Nanobody mutations against a halobacterial output domain

A glutamate, set between a phenylalanine and a proline on a strand near the C-terminus, was the landmark of this site. The target was the Halobacterial output domain-containing protein from Halogranum, possibly just one domain of it, and the binder was a 123-residue nanobody. All structures and binding effects described here were inferred by computation, and none was measured.

Target sequence: MNDEQANGRQSESLAPADRADAATATTVVLSYAPATERVATALSAESYRTYLCRTRRGPVAVGDEFEEFVSCGCGTTRDITLRVEDTVDGAVVTNETRFVFEPRDERGG

Starting nanobody: QVQLQESGGGLVQAGGSLRLSCAASERSSGAFTMGWFRQAPGREREFLAQISYTGRTTYYAESVKDRTTISRDNAKNTVYLEMNNLNADDTGIYFCAASPVYFGPREELVDYWGQGTQVTVSS

Here is the predicted structure of the unmutated complex.
């Protein structure tokens, strides 16, 4: 367990493909799980949408999944999974991108 | 910004069917959760139905779910409401609604409203 940093550059995330070719997404549609009312309410906050634009800036593709969390009050958080369901007008998240959220059935998908 | 235009209202016979359309002004305007509310004179506005952008998930108010269908055509940026077996209690103004999140009966989560279209159920 001693030589991974030097020569082990076969990570799948290292694909050199230039994602900058995609135009700015005006909207990215994300499904969320678990699909509860508390999560839906937390996702409605403008501050959360701004957070996503900053933390998820750059190219995205349909099917990408992100582990995130939301504040559910009383100092607690809830872990959630977001998945890209569609992109509109482009596929690059910028600070101009709008996020739209829809619930996802965890068992089906 | 986002403009929603309802159409399809008017006089409808009791026992008949209602088919409403809501067109969004821009493609990005139609990329929201979309839904319908209605308001009868002297009553609070009530939720009827909503549909996710992908169309995979729909949700209906219990009082109308057995006779109501919401659908969308994203190529036309348009959402449709069909309601069958109308009666006088269905008279009111029908509003298109849009939000980046599911809103259900919670009007405070709706970002954009249409102007409304009158539906009157007669005889």
């Amino acid at each position: 367990m001693n030589d991974e940093q030097a020569n082990g550059r076969q990570s799948e995330s290292l694909a050199p493909a230039d994602r900058a070719d995609a135009a700015t997404a005006t909207t990215v549609v994300l499904s969320y799980a678990p699909a509860t009312e508390r999560v839906a309410t937390a996702l409605s906050a403008e501050s959360y949408r701004t957070y996503l634009c900053r933390t998820r800036r750059g190219p995205v593709a349909v099917g990408d999944e992100f582990e995130e969390f939301v504040s559910c009050g009383c100092g607690t958080t809830r872990d959630i999974t977001l998945r890209v369901e569609d992109t509109v007008d482009g596929a690059v998240v910028t600070n101009e991108t709008r996020f739209v959220f829809e619930p996802r059935d965890e068992r089906g998908g | 910004q986002v403009q929603l235009q309802e159409s399809g209202g008017g006089l409808v016979q009791a026992g008949g069917s209602l088919r409403l359309s809501c067109a969004a002004s821009e493609r990005s305007s139609g990329a929201f959760t979309m839904g319908w509310f209605r308001q009868a004179p002297g009553r609070e506005r009530e939720f009827l139905a909503q549909i996710s952008y992908t169309g995979r998930t729909t949700y209906y108010a219990e009082s109308v779910k057995d006779r109501t269908t919401i659908s969308r055509d994203n190529a036309k940026n348009t959402v449709y409401l069909e309601m069958n077996n109308l009666n006088a209690d269905d008279t009111g103004i029908y509003f298109c609604a849009a939000s980046p999140v599911y809103f259900g009966p919670r009007e405070e989560l709706v970002d954009y409203w249409g102007q409304g279209t009158q539906v009157t159920v007669s005889s």

Residues are numbered sequentially along each chain, not by an antibody scheme. At the start, the nanobody's CDR1 lay against target Thr27, Val88, Arg98 and Val100, and CDR2 met Val29, Glu85, Asp86 and the landmark Glu102. CDR3 paired with the strand at target Phe101 and reached helical Thr41 and Ser44. Each round mutated the best design so far, called the reference, and was compared with it.

Round 1. Ala31Ile in CDR1 lowered predicted affinity. The alanine had packed against target Thr27, whereas the mutant could not be placed on the target with confidence. A branched side chain may have been too bulky for that spot, and the starting design remained the reference.

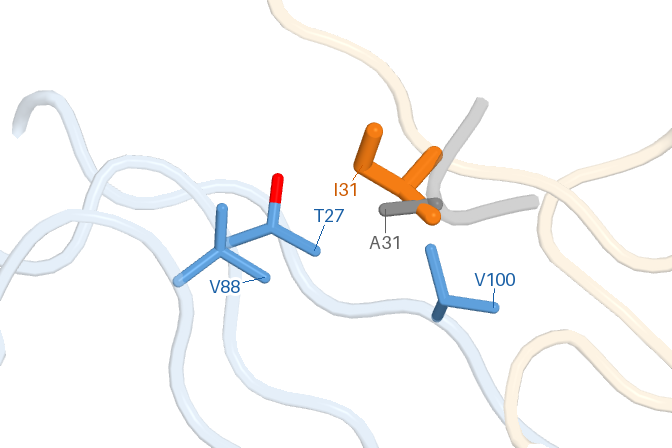
Ala31Ile beside target Thr27, Val88 and Val100, with the old side chain in gray, the new one in orange and target residues in blue. Dashes in these pictures mark polar contacts in a single prediction; only those that persist from model to model count as bonds in the text.

Round 2. Arg27His with Ala31Tyr scored far below the reference and was dropped. Binder Arg27 had rested on target Val88 and Ala31 on target Thr27, but no reliable pose emerged for the pair. Crowding at position 31 would fit round 1, although losing the arginine's long side chain could also have mattered.

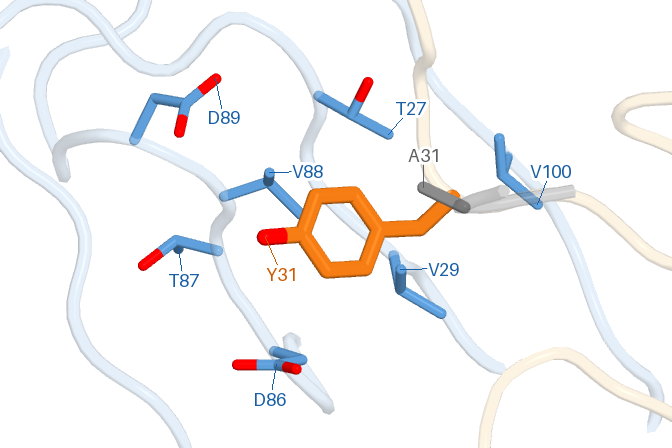
Ala31Tyr laid onto the earlier design's pose, near target Thr27, Val29, Asp86 and Val88.

Round 3. With Tyr53Ile in CDR2, predicted affinity was much lower. The tyrosine had packed on target Val29 and Asp86 and hydrogen-bonded to the aspartate, suiting a patch that was part hydrophobic and part polar. Isoleucine offered neither a flat ring nor a hydroxyl, and its pose was uncertain. The tyrosine stayed.

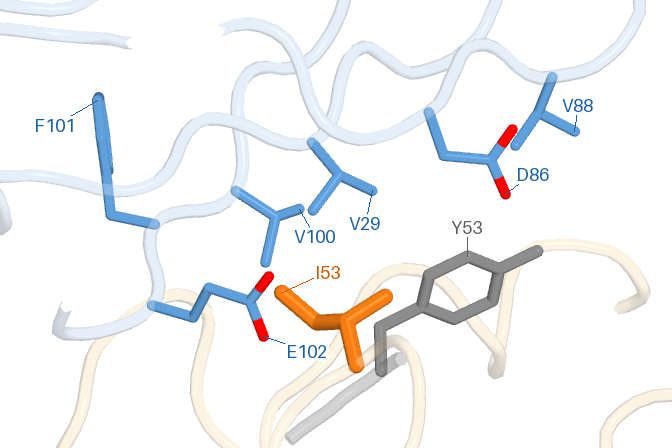
Tyr53Ile among target Val29, Asp86, Val88 and Glu102.

Round 4. Tyr102Arg in CDR3 fell far below the reference and was discarded. The binder's tyrosine had lain against target Pro103, and the mutant had no dependable binding pose. A flexible, charged side chain was presumably a poor partner for the nonpolar proline ring.

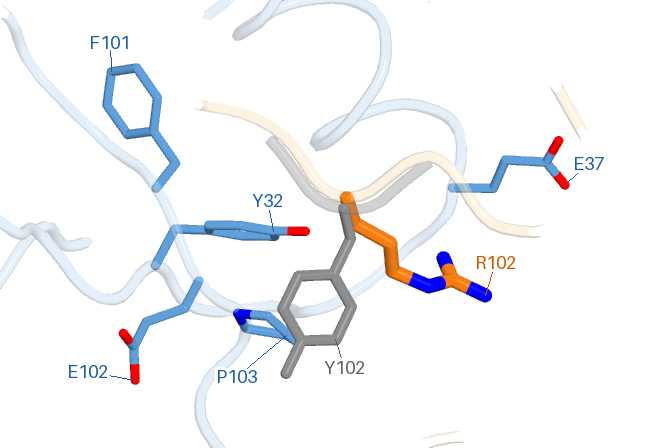
Tyr102Arg laid onto the earlier design's pose, near target Tyr32, Glu37 and Pro103.

Round 5. Tyr53Glu sharply reduced predicted affinity, leaving the reference unchanged. No trustworthy pose was found. The mutation removed the ring from target Val29 and would have put a negative charge near target Asp86 and Glu102, so repulsion may have added to the loss of packing.

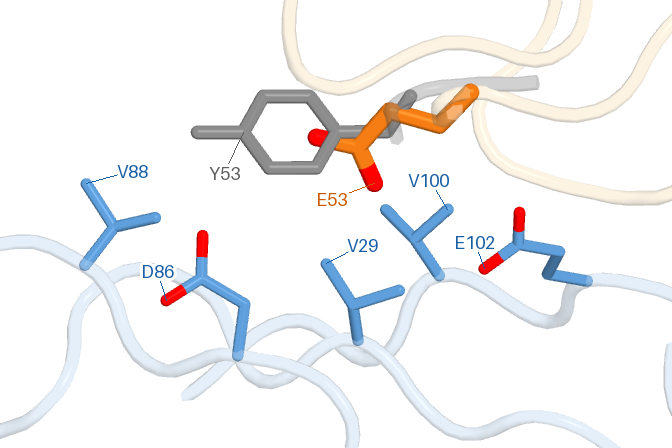
Tyr53Glu with target Val29, Asp86 and Glu102 nearby.

Round 6. Tyr53Leu scored far below the reference and was not kept. Its placement on the target was unresolved. Leucine could in principle have matched target Val29, but it had nothing polar to offer Asp86, and hydrophobicity alone seemed insufficient to replace the tyrosine.

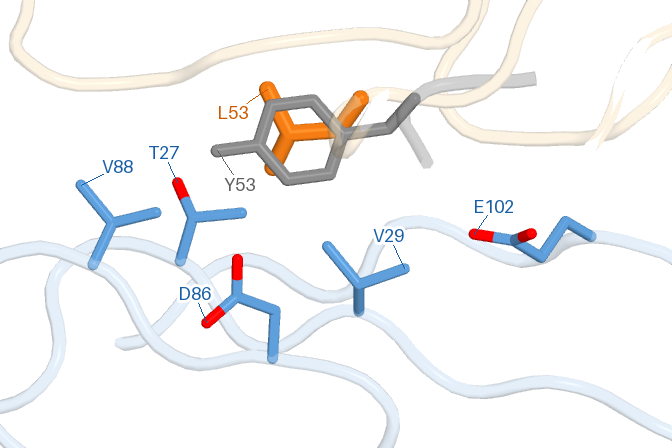
Tyr53Leu near target Thr27, Val29, Asp86 and Val88.

Round 7. Predicted affinity was lower with Tyr53Phe, and the tyrosine was retained. Phenylalanine kept the ring but lacked the hydroxyl suited to bonding with target Asp86, and its pose was also in doubt. The drop was smaller than with isoleucine, glutamate or leucine, suggesting that both ring and hydroxyl contributed.

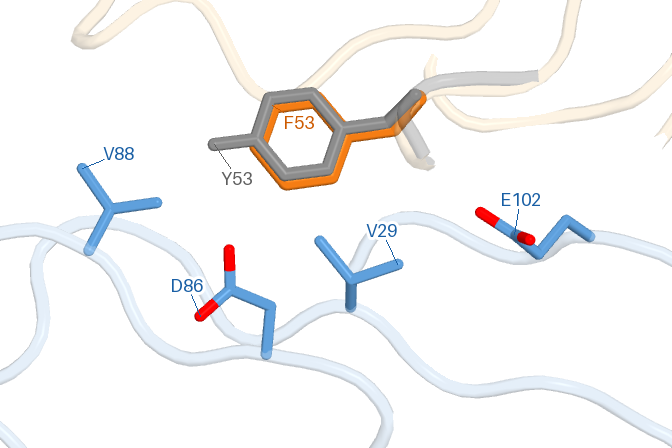
Tyr53Phe laid onto the earlier design's pose, beside target Val29 and Asp86.

Round 8. Ser28Phe in CDR1 gave a far lower predicted affinity and was set aside. The serine had only grazed target Thr26 and Thr27, and the mutant yielded no convincing pose. So faint a contact did not explain the loss, though a large ring might have disturbed the loop.

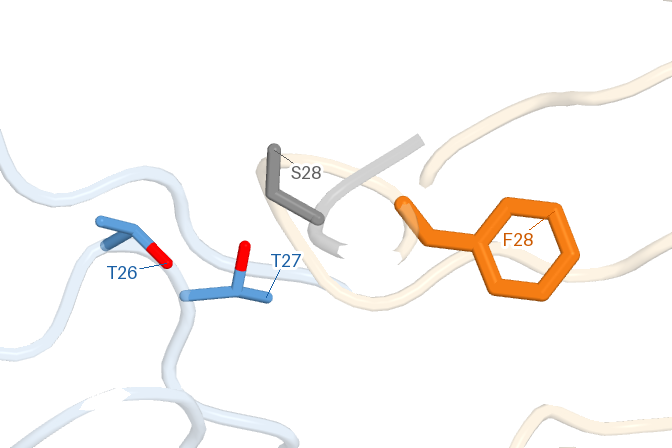
Ser28Phe laid onto the earlier design's pose, next to target Thr26 and Thr27.

Round 9. Ser52Thr in CDR2 scored far above the starting design and became the reference. Both serine and threonine packed against target Glu102, so the contacts alone did not account for the gain. Threonine kept the hydroxyl and added a methyl group, which may have tightened the fit or steadied the loop.

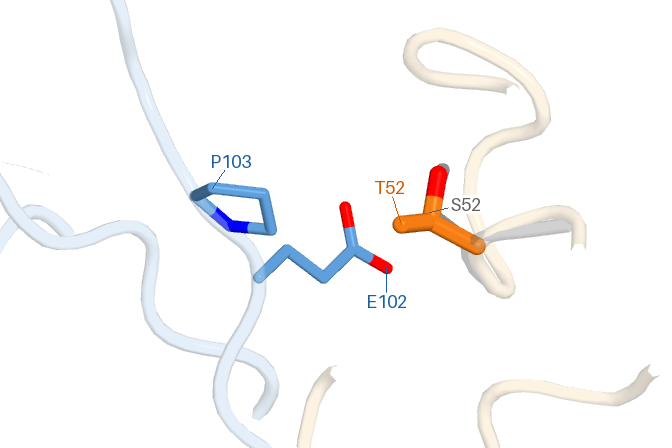
Ser52Thr beside target Glu102 and Pro103.

Round 10. Leu109Ala in CDR3 lowered predicted affinity and was not carried forward. The leucine had brushed target Thr41 and Ser44, while alanine made no lasting contact. Binder Tyr59 gained packing on target Pro103, and binder Val101 on target Ala40, but binder Arg106 lost its hydrogen bond to Thr41. The leucine may have helped hold CDR3 in position against the helix.

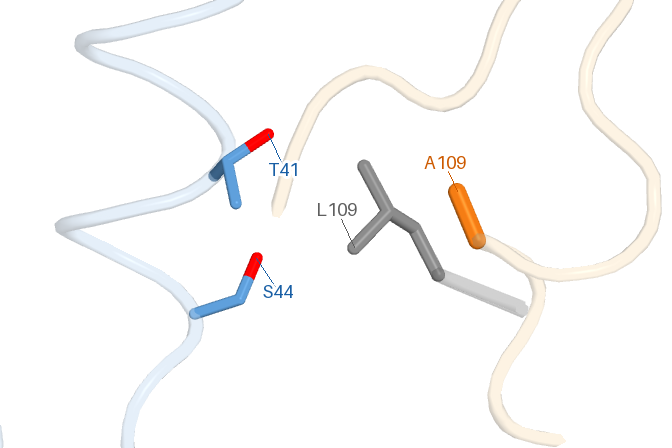
Leu109Ala opposite target Thr41 and Ser44.

Round 11. Thr54Ile in CDR2 with Arg106Phe in CDR3 scored below the reference, and both were dropped. Thr54 had held target Glu102 through packing and both side-chain and backbone hydrogen bonds. Isoleucine lost the side-chain bond, while extending its packing to target Val29, Glu85 and Asp86. Phe106 still touched target Glu37 but lacked the arginine's hydrogen bonds to that residue's backbone and to target Thr41. The salt bridge from binder Arg56 to target Glu85 also disappeared. Extra nonpolar contact apparently did not repay these polar losses, although the two mutations could not be judged separately.

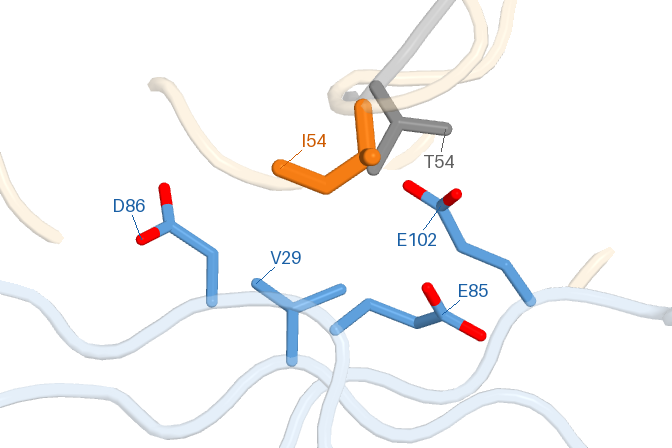
Thr54Ile among target Val29, Glu85, Asp86 and Glu102.

Round 12. Pro100Trp in CDR3 left predicted affinity far lower, so the proline stayed. It had packed on target Val100 and made a backbone-to-backbone hydrogen bond with target Phe101. Tryptophan preserved both and also reached target Arg49 and Arg98. These added contacts did not explain the result, but the large ring may have strained the loop where it paired with the strand.

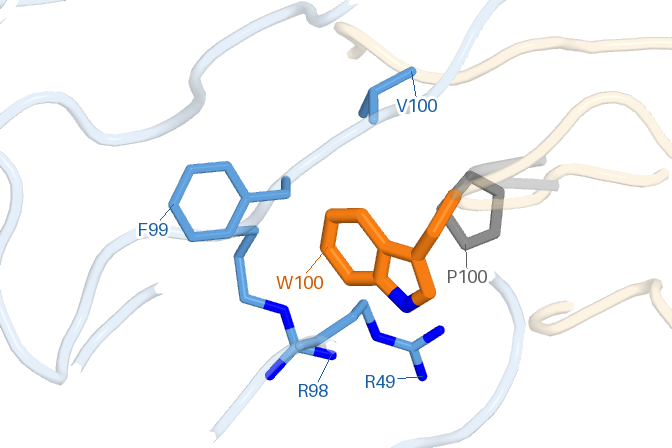
Pro100Trp near target Arg49, Arg98, Phe99 and Val100.

Round 13. Pro100Val with Tyr102Leu raised predicted affinity, and both joined Thr52 in the new reference. The valine kept the backbone bond to target Phe101 and broadened the packing from target Val100 to include Arg98 and Phe99. Leu102 rested on target Pro103 as the tyrosine had, and binder Tyr53 recovered a hydrogen bond to target Asp86 that the previous reference lacked. Valine's preference for extended backbones may have suited the strand pairing, but neither mutation could be credited alone.

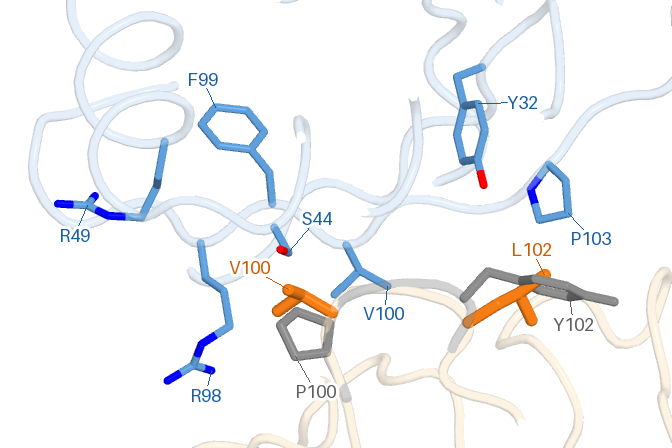
Pro100Val and Tyr102Leu with target Arg98, Phe99, Val100 and Pro103.

Round 14. The pair Arg56Ser and Val100Ser scored below the reference and was left behind. In CDR2, Ser56 gave up the salt bridge to target Glu85 and only skimmed target Glu102 and Pro103. In CDR3, Ser100 retained the backbone bond to target Phe101 and the contact with target Val100, but no longer reached Arg98 or Phe99. The lost charge pair, the reduced packing or both could have been responsible.

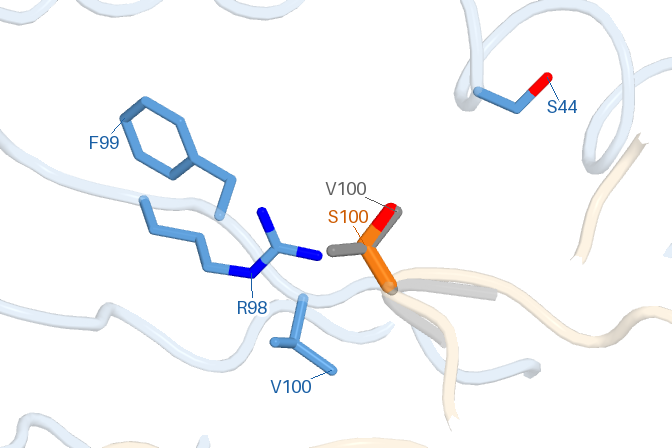
Val100Ser facing target Arg98, Phe99 and Val100.

Round 15. Tyr53Leu, now on the current reference, scored far below it and was discarded. Leucine packed on target Val29 and Val100, but lost the tyrosine's packing and hydrogen bond with Asp86 and its backbone hydrogen bond to Glu102. Binder Thr57 also left target Pro103. New contacts from binder Ala31 to target Thr27 and from binder Leu109 to target Thr41 evidently did not compensate. The tyrosine appeared to help seat CDR2 as a whole.

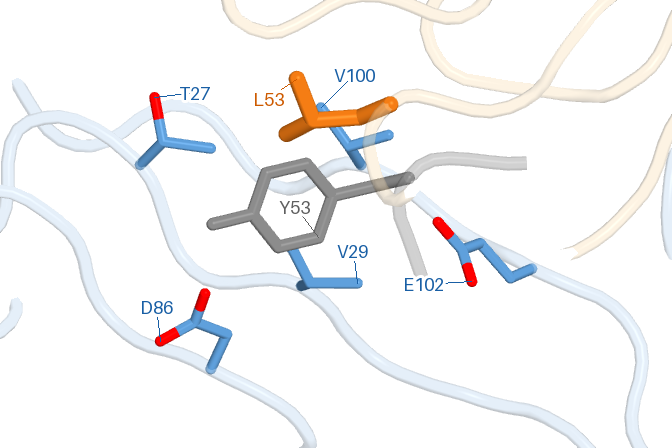
Tyr53Leu among target Val29, Asp86, Val100 and Glu102.

Round 16. Predicted affinity was higher with Leu102Pro, which became the reference. The proline kept the packing on target Pro103 and added target Tyr32, while binder Ala31 gained contact with target Thr27. Binder Tyr53 lost its hydrogen bond to target Asp86, and binder Val100 its contact with target Phe99, so neither seemed indispensable. A compact, rigid ring probably suited the neighboring proline and aromatic ring, and may have stiffened CDR3.

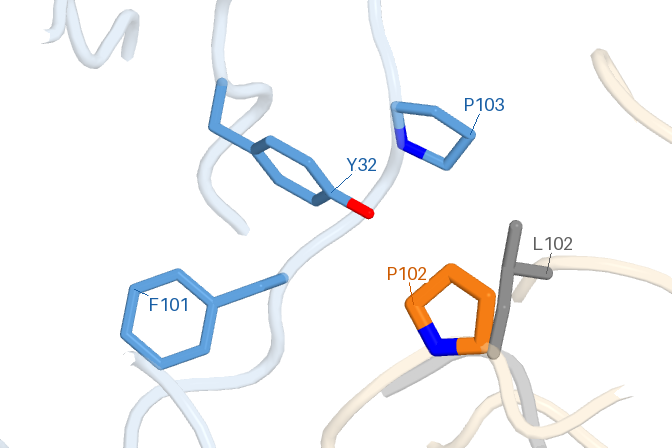
Leu102Pro beside target Tyr32, Phe101 and Pro103.

The design from round 16 was the best overall. It differed from the start by Ser52Thr, Pro100Val and Tyr102Pro, had a confidently modelled interface and showed a far higher predicted affinity.

Final nanobody: QVQLQESGGGLVQAGGSLRLSCAASERSSGAFTMGWFRQAPGREREFLAQITYTGRTTYYAESVKDRTTISRDNAKNTVYLEMNNLNADDTGIYFCAASVVPFGPREELVDYWGQGTQVTVSS

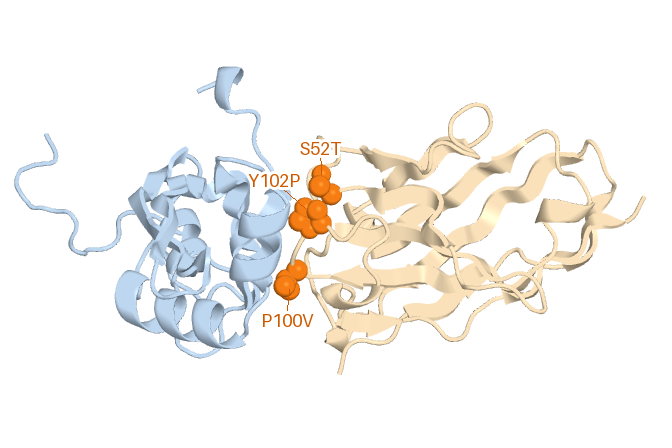
The whole final complex, with the target in pale blue, the binder in pale orange and side chains that differ from the start as orange spheres.

For this target, the predictions favored a CDR2 fitted closely around Glu102, with threonine at binder position 52 and tyrosine at 53 spanning target Val29 and Asp86. They also supported keeping binder Thr54 for hydrogen bonding to Glu102 and Arg56 for pairing with target Glu85, although these were only changed alongside other mutations.

In CDR3, the favored arrangement was a backbone bond to target Phe101 flanked by compact nonpolar side chains: valine at binder position 100 against target Arg98 and Val100, and proline at 102 against target Tyr32 and Pro103. Binder Val101, never varied, covered target Ala40, Leu43, Ser44 and Phe101, while Arg106 bonded to target Thr41. The predictions argued against bulky side chains at binder positions 28 and 31, tryptophan at 100, arginine at 102, shortening Leu109 to alanine and every tested replacement of Tyr53.